Designing an antibody Fv against the sulfurtransferase TusA

Target, TusA from Pseudomonadota: MEAKQTLDARGLNCPLPILRTKKSLISLQSGETLKVISTDPGSLKDMSSFCSQTGNELLSSQQQGKDFEFVIRKA

Starting binder: VH: EVQLVESGGGLVQPGGSLRLSCAASGFTLSEGGIHWVRQAPGKGLEWVASIYLYNGSTSYADSVKGRFTISADTSKNTAYLQMNSLRAEDTAVYYCARNFFEVSPNDYILTGMDYWGQGTLVTVSS VL: DIQMTQSPSSLSASVGDRVTITCRASQSIDDELAWYQQKPGKAPKLLIYSASTLQSGVPSRFSGSRSGTDFTLTISSLQPEDFATYYCQQDFQRPYTFGQGTKVEIK

Structure prediction before any mutation:
């Protein structure tokens, strides 16, 4: 999936993937998308909760081996 | 004023159990993580366990995994370390500490452990 | 696990000296490194986090820097109250490992 920005958060543990996702979204405009790659299993729940609480849209959530890939549209 | 106060240390026999408490004041536990760090007599610092309340994530050093449990009670603003099956090598001063989610105009940063308790001594000896 | 190799293990210095302590990570940890000062019988005190950000209330003679996986704590002009043991710690991923410490002693 083509995204405006990609955040490589592999190797990071909670809470760093969420904190870095928040930081990356600041630089985007409404409607632009961020791809996040994580290896922290907690990211599945954290990204879903983050998007629900902030109004950002979680467009996809996929697992490829040990990697979790998220695509988030900024609200 | 941010403070952390540990309690519950003491002398215990090998195989015994202790529960440490870390009472927090001046901040809410959900604003970062709570950590236990220990220091054996004359030795360096060793991270033991962490909890992040915002998502309930816990983690443990391999040396304590399966024996120690970190938890928190938000209504009492207190974290705990339940220590079971204690061994002589668990003898140390146990500190609780917090890190924090620092927010600035352009950053969301995880601080280091900016506040520490005074420590509570656990001695595991026959 | 990420190993933090700290050097030197001890040093002797005089008041007014410039002191440099290094810490090497066994893998990339970005800027996720903190420095602590500990005096005998006391809890550690945070000096620097995110490799180079000075903690509030810490004197400006303390500074931190990074070059790749090498991190440096510098005390520009050592004061009597700075004789202590210093630790680095990575908070990139758990377990949040510490360096073994550097004891700074009076010469």

The site joins a TusA loop, G11 to P15, to helices bearing hydrophobic L16 and L19, basic R20, K22 and K23, and acidic D46. Binder residues are marked HC (heavy chain) or LC (light chain) and numbered sequentially along each chain; unmarked residues are the target's. All structures and outcomes are computed, not measured. Each candidate is built on and compared with the template, the best design so far.

1. Suppose HC F goes to L at position 101, where the ring rests on P15 and L19. Is that an upgrade? No, a predicted downgrade. No reliable pose emerges, but leucine probably covers this hydrophobic patch less fully.

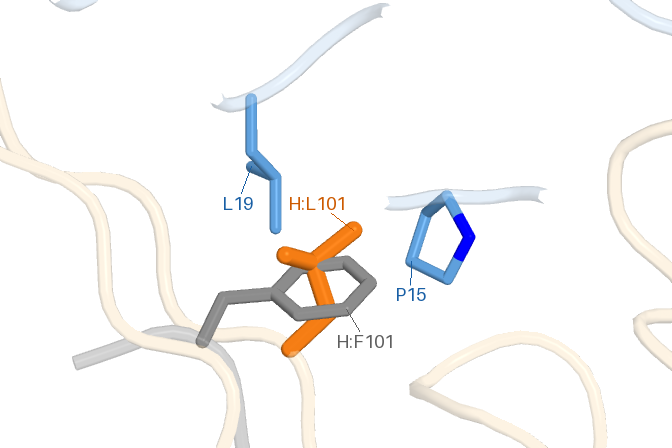
HC F to L at position 101 beside P15 and L19, with the old side chain gray, the new orange and target residues blue. Here and below, any dashes link polar atoms that lie close in one sampled model; the text follows the consensus of the predictions, so the two can differ.

2. Take HC N to E at position 106 (grazing K23) and D to Y at 107 (salt-bridged to K23), plus LC F to W at 92 (against L12) and R to G at 94 (backbone hydrogen-bonded to N13). Stronger binder, weaker or unchanged? Predicted to be far weaker. The pose is uncertain, and no single mutation can be blamed.

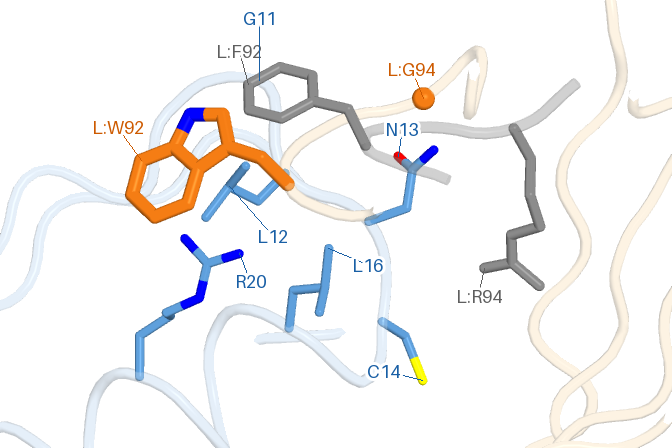
LC F to W at position 92 and R to G at 94, near L12 and N13.

3. Consider HC V to F at position 103 (no steady contact) and D to G at 107 (salt-bridged to K23), plus LC Q to R at 93 (hydrogen-bonded to G11's backbone) and Y to E at 96 (grazing C14 and P15). Keep, cut or indifferent? Keep; predicted binding improves, and this becomes the template. HC F103 meets K22 and F50, while LC R93 touches L12 and hydrogen-bonds to N13 and R10's backbone. HC G107 and LC E96 only skim the target, and HC Y108 trades K22 and I26 for L16. Together, the gains apparently outweigh the lost salt bridge.

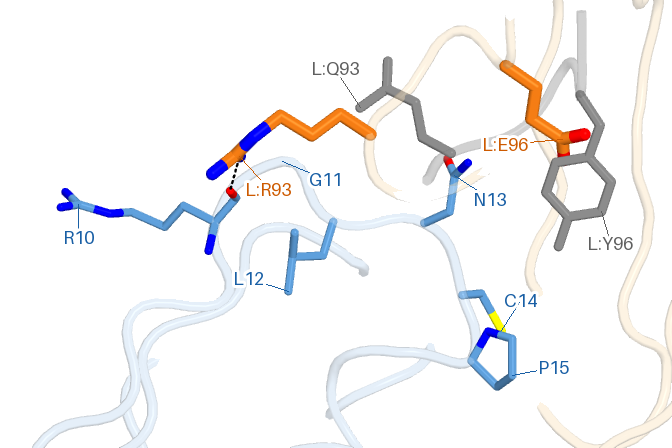
LC Q to R at position 93 and Y to E at 96, along R10 to P15.

4. Suppose LC R goes to M at position 93 (contacting R10, L12 and N13) and E to Y at 96 (grazing N13). An upgrade? No, a modelled downgrade. LC M93 lies against G11 and L12, and LC Y96 brushes N13 and C14. Lost hydrogen bonds along this loop may be the cost.

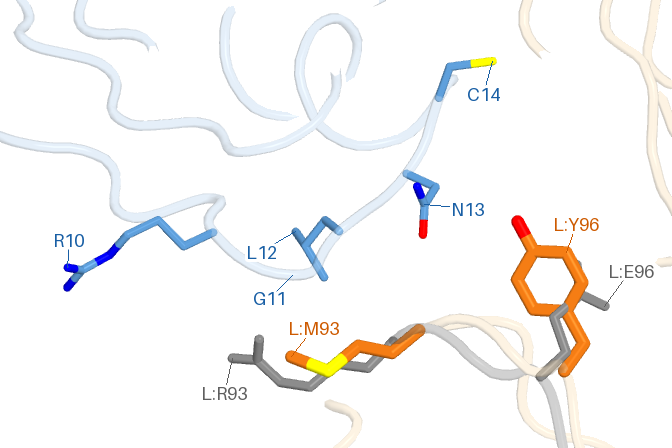
LC R to M at position 93 and E to Y at 96, along R10 to C14.

5. Take HC F to Q at position 103 (against K22 and F50) and LC R to G at 93 (contacting R10, L12 and N13). Stronger, weaker or unchanged? Computed to be far weaker, with no dependable pose. Removing both aromatic packing and a loop contact may be too much.

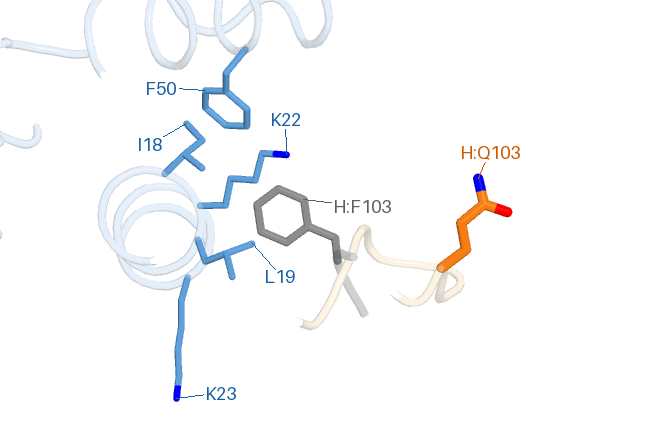
HC F to Q at position 103, overlaid on the template pose near K22 and F50.

6. Consider HC Y to F at position 108 (touching L16, L19, R20 and K23, and hydrogen-bonded to R20) and LC E to V at 96 (grazing N13). Keep, cut or indifferent? Cut; predicted binding worsens. HC F108 retains only L19 and K23, while LC V96 still grazes N13. The missing hydroxyl is a plausible cause, though not isolated.

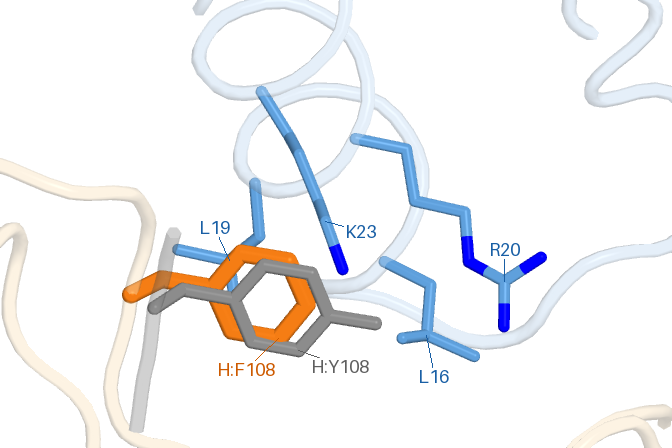
HC Y to F at position 108, among L16, L19, R20 and K23.

7. Suppose HC Y goes to E at position 52 (on C14 and P15), Y to I at 54 (on C14, K45 and D46) and Y to W at 108 (along the R20 helix), with LC D to R at 30 (salt-bridged to R20). An upgrade? No, a large predicted downgrade. The pose is unresolved, though repulsion between LC R30 and the target's R20 could contribute.

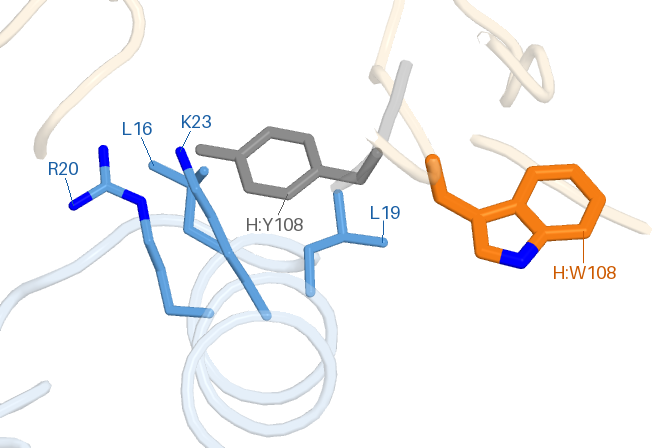
HC Y to W at position 108, overlaid on the template pose near L19 and R20.

8. Take HC Y to D at position 108 (along the R20 helix) and LC D to T at 30 (paired with R20). Stronger, weaker or unchanged? Expected to be far weaker. No clear pose forms, perhaps because both mutations remove partners of R20.

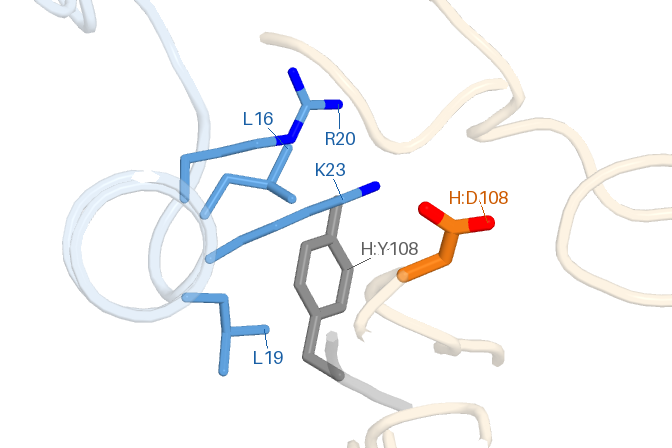
HC Y to D at position 108, overlaid on the template pose near R20 and K23.

9. Consider HC F to V at position 101, which covers P15 and L19. Keep, cut or indifferent? Cut; predicted binding worsens sharply. Valine reaches only L19, and HC F103 loses F50. With leucine also falling short, this position seems to need a large side chain.

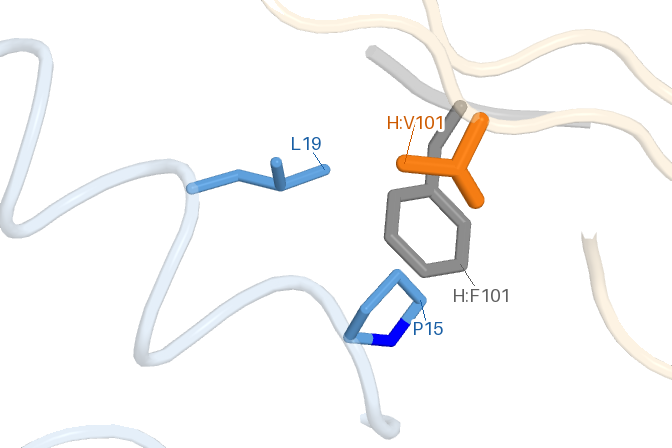
HC F to V at position 101, beside P15 and L19.

10. Suppose HC Y goes to K at position 52 (on C14 and P15), N to D at 55 (on G42, hydrogen-bonded to D46), F to Y at 103 (on K22 and F50) and L to H at 110 (on P15, L16 and L19). An upgrade? No, a steep computed downgrade, without a trustworthy pose. An acid beside D46 and polar groups on hydrophobic surface are possible causes.

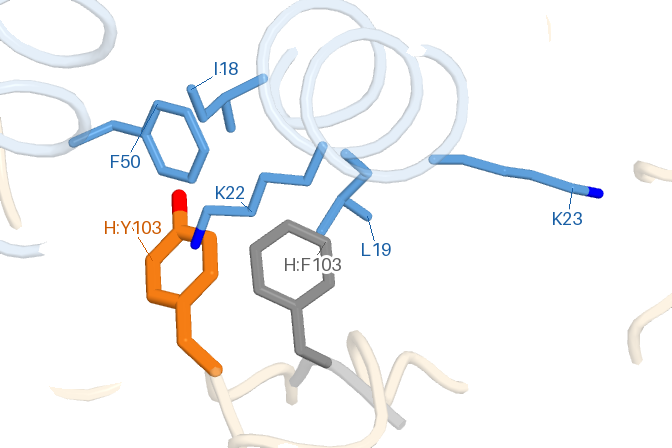
HC F to Y at position 103, overlaid on the template pose near K22 and F50.

11. Take HC Y to E at position 52 (on C14 and P15) and F to M at 103 (on K22 and F50), plus LC F to L at 92 (on L12 and N13) and R to Y at 94 (hydrogen-bonded to N13). Stronger, weaker or unchanged? Predicted to be far weaker. The new contacts are uncertain, but losing several packed rings probably hurts.

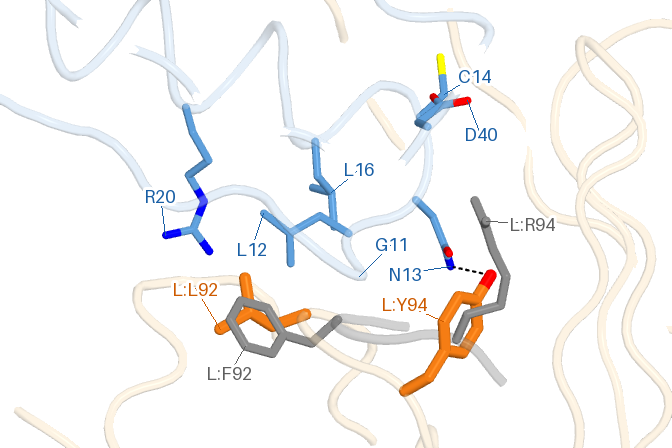
LC F to L at position 92 and R to Y at 94, near L12 and N13.

12. Consider LC R to H at position 93, which contacts R10, L12 and N13. Keep, cut or indifferent? Indifferent; predicted binding is about flat, and the template stays. Histidine touches G11 and hydrogen-bonds to its backbone, which may substitute for the bond to R10.

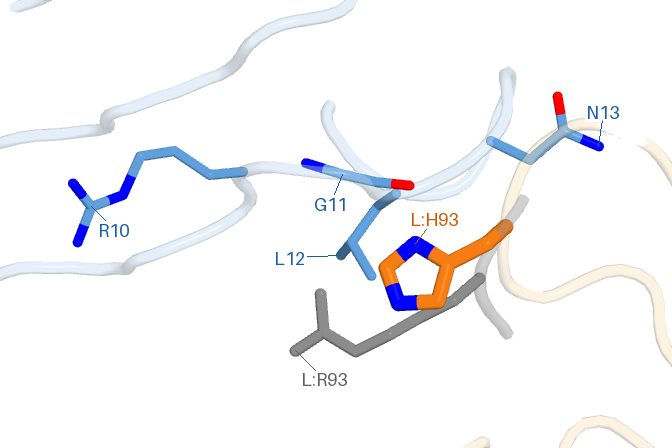
LC R to H at position 93, along R10 to N13.

13. Suppose HC Y goes to S at position 54 (on C14, hydrogen-bonded to K45 and D46) and N to D at 106 (grazing I26). An upgrade? Yes, a predicted upgrade, and the new template. HC S54 merely brushes K45 and D46, and HC D106 still grazes I26, so the contacts do not explain the gain.

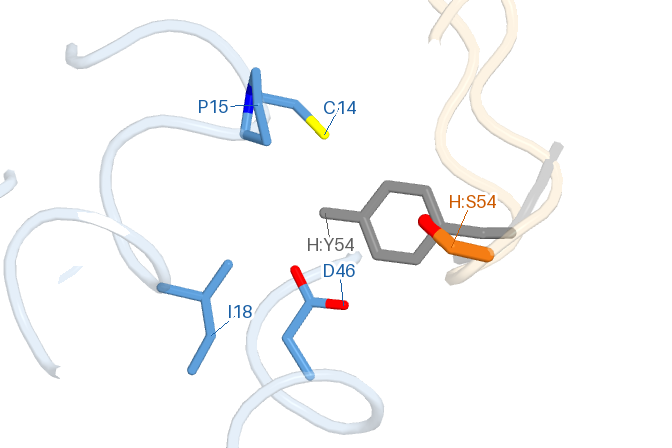
HC Y to S at position 54, near C14 and D46.

14. Take HC G to Y at position 107 (skimming K22, K23 and I26) and I to V at 109 (skimming L19). Stronger, weaker or unchanged? Modelled as weaker. HC Y107 only grazes K22, and HC V109 has no steady contact. Neighbouring HC Y108 loses its packing against R20, suggesting a disturbed binder loop.

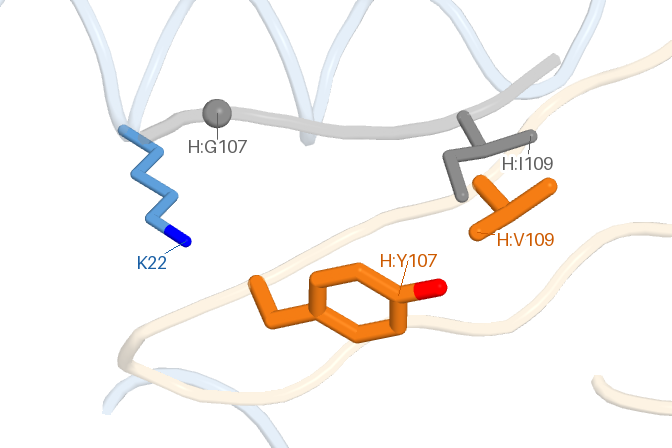
HC G to Y at position 107 and I to V at 109 near K22, with the template overlaid on the new pose.

15. Consider LC R to G at position 94, which touches and hydrogen-bonds to N13. Keep, cut or indifferent? Keep; predicted binding improves, and this becomes the template. LC G94 bonds to N13 through its backbone, and LC D91 switches to a side-chain bond with N13. Glycine's flexibility may help the loop settle. The same mutation appears in candidate 2, so a losing combination can contain a useful change.

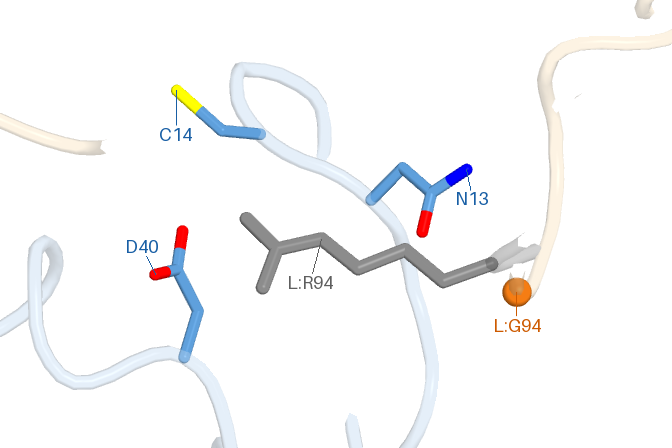
LC R to G at position 94, near N13, C14 and D40.

16. Suppose LC R goes to L at position 93 (on L12, hydrogen-bonded to R10's backbone) and G to Q at 94 (hydrogen-bonded to N13). An upgrade? No, a large predicted downgrade, with no settled pose. Leucine's side chain cannot hydrogen-bond and glutamine restricts the backbone; either may matter.

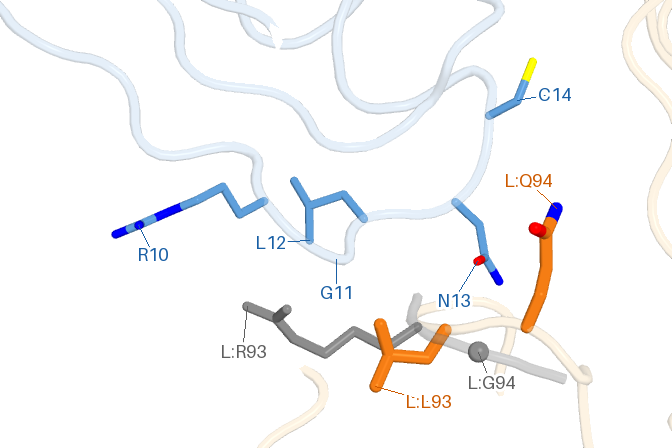
LC R to L at position 93 and G to Q at 94, overlaid on the template pose near R10 and N13.

17. Take HC Y to L at position 52 (on C14 and P15), P to L at 105 (grazing K22 and I26), G to Y at 107 (grazing those and K23) and L to Q at 110 (on P15, L16 and L19). Stronger, weaker or unchanged? Computed to be far weaker. The pose is unclear, though poorer packing around P15 is plausible.

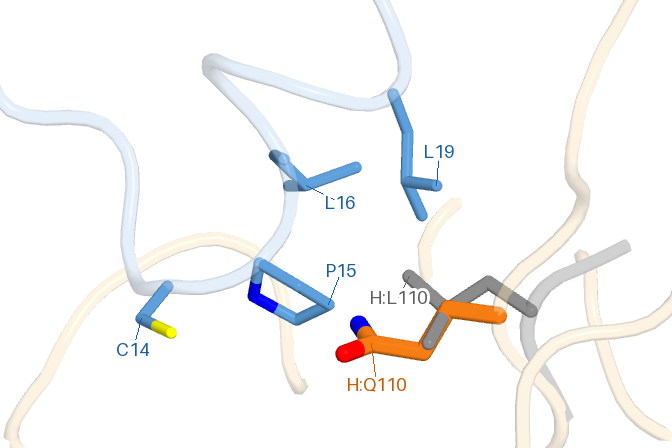
HC L to Q at position 110, overlaid on the template pose near P15, L16 and L19.

The best design is candidate 15, which also carries the mutations of candidates 3 and 13. It has a confidently modelled interface and is predicted to bind far better than the start.

Its sequence: VH: EVQLVESGGGLVQPGGSLRLSCAASGFTLSEGGIHWVRQAPGKGLEWVASIYLSNGSTSYADSVKGRFTISADTSKNTAYLQMNSLRAEDTAVYYCARNFFEFSPDGYILTGMDYWGQGTLVTVSS VL: DIQMTQSPSSLSASVGDRVTITCRASQSIDDELAWYQQKPGKAPKLLIYSASTLQSGVPSRFSGSRSGTDFTLTISSLQPEDFATYYCQQDFRGPETFGQGTKVEIK

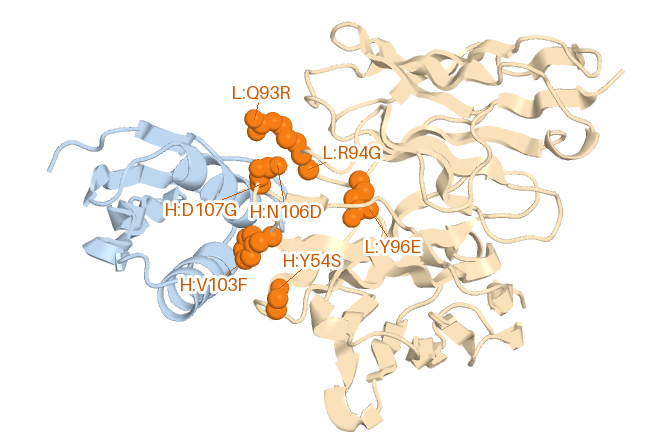
The final complex, with TusA pale blue, the binder pale orange and side chains that differ from the start as orange spheres.

The predictions favor large hydrophobic side chains over P15, L16 and L19, supplied by HC Y52, HC F101 and HC L110, with HC F103 extending to I18, K22 and F50. Of these, only HC F101 is tested alone. R20 is met by acidic LC D30 and LC E32 and a hydrogen bond from HC Y108, while D46 pairs with neutral HC N55. Along R10 to N13, the favored arrangement is a ring at LC 92, hydrogen-bonding side chains at LC 91 and LC 93, and glycine at LC 94.

The predictions argue against shrinking HC F101. Less directly, since those mutations come in groups, they also disfavor placing polar or charged side chains on the hydrophobic patch, stripping R20 of its partners, and giving up the hydrogen bond at LC 93.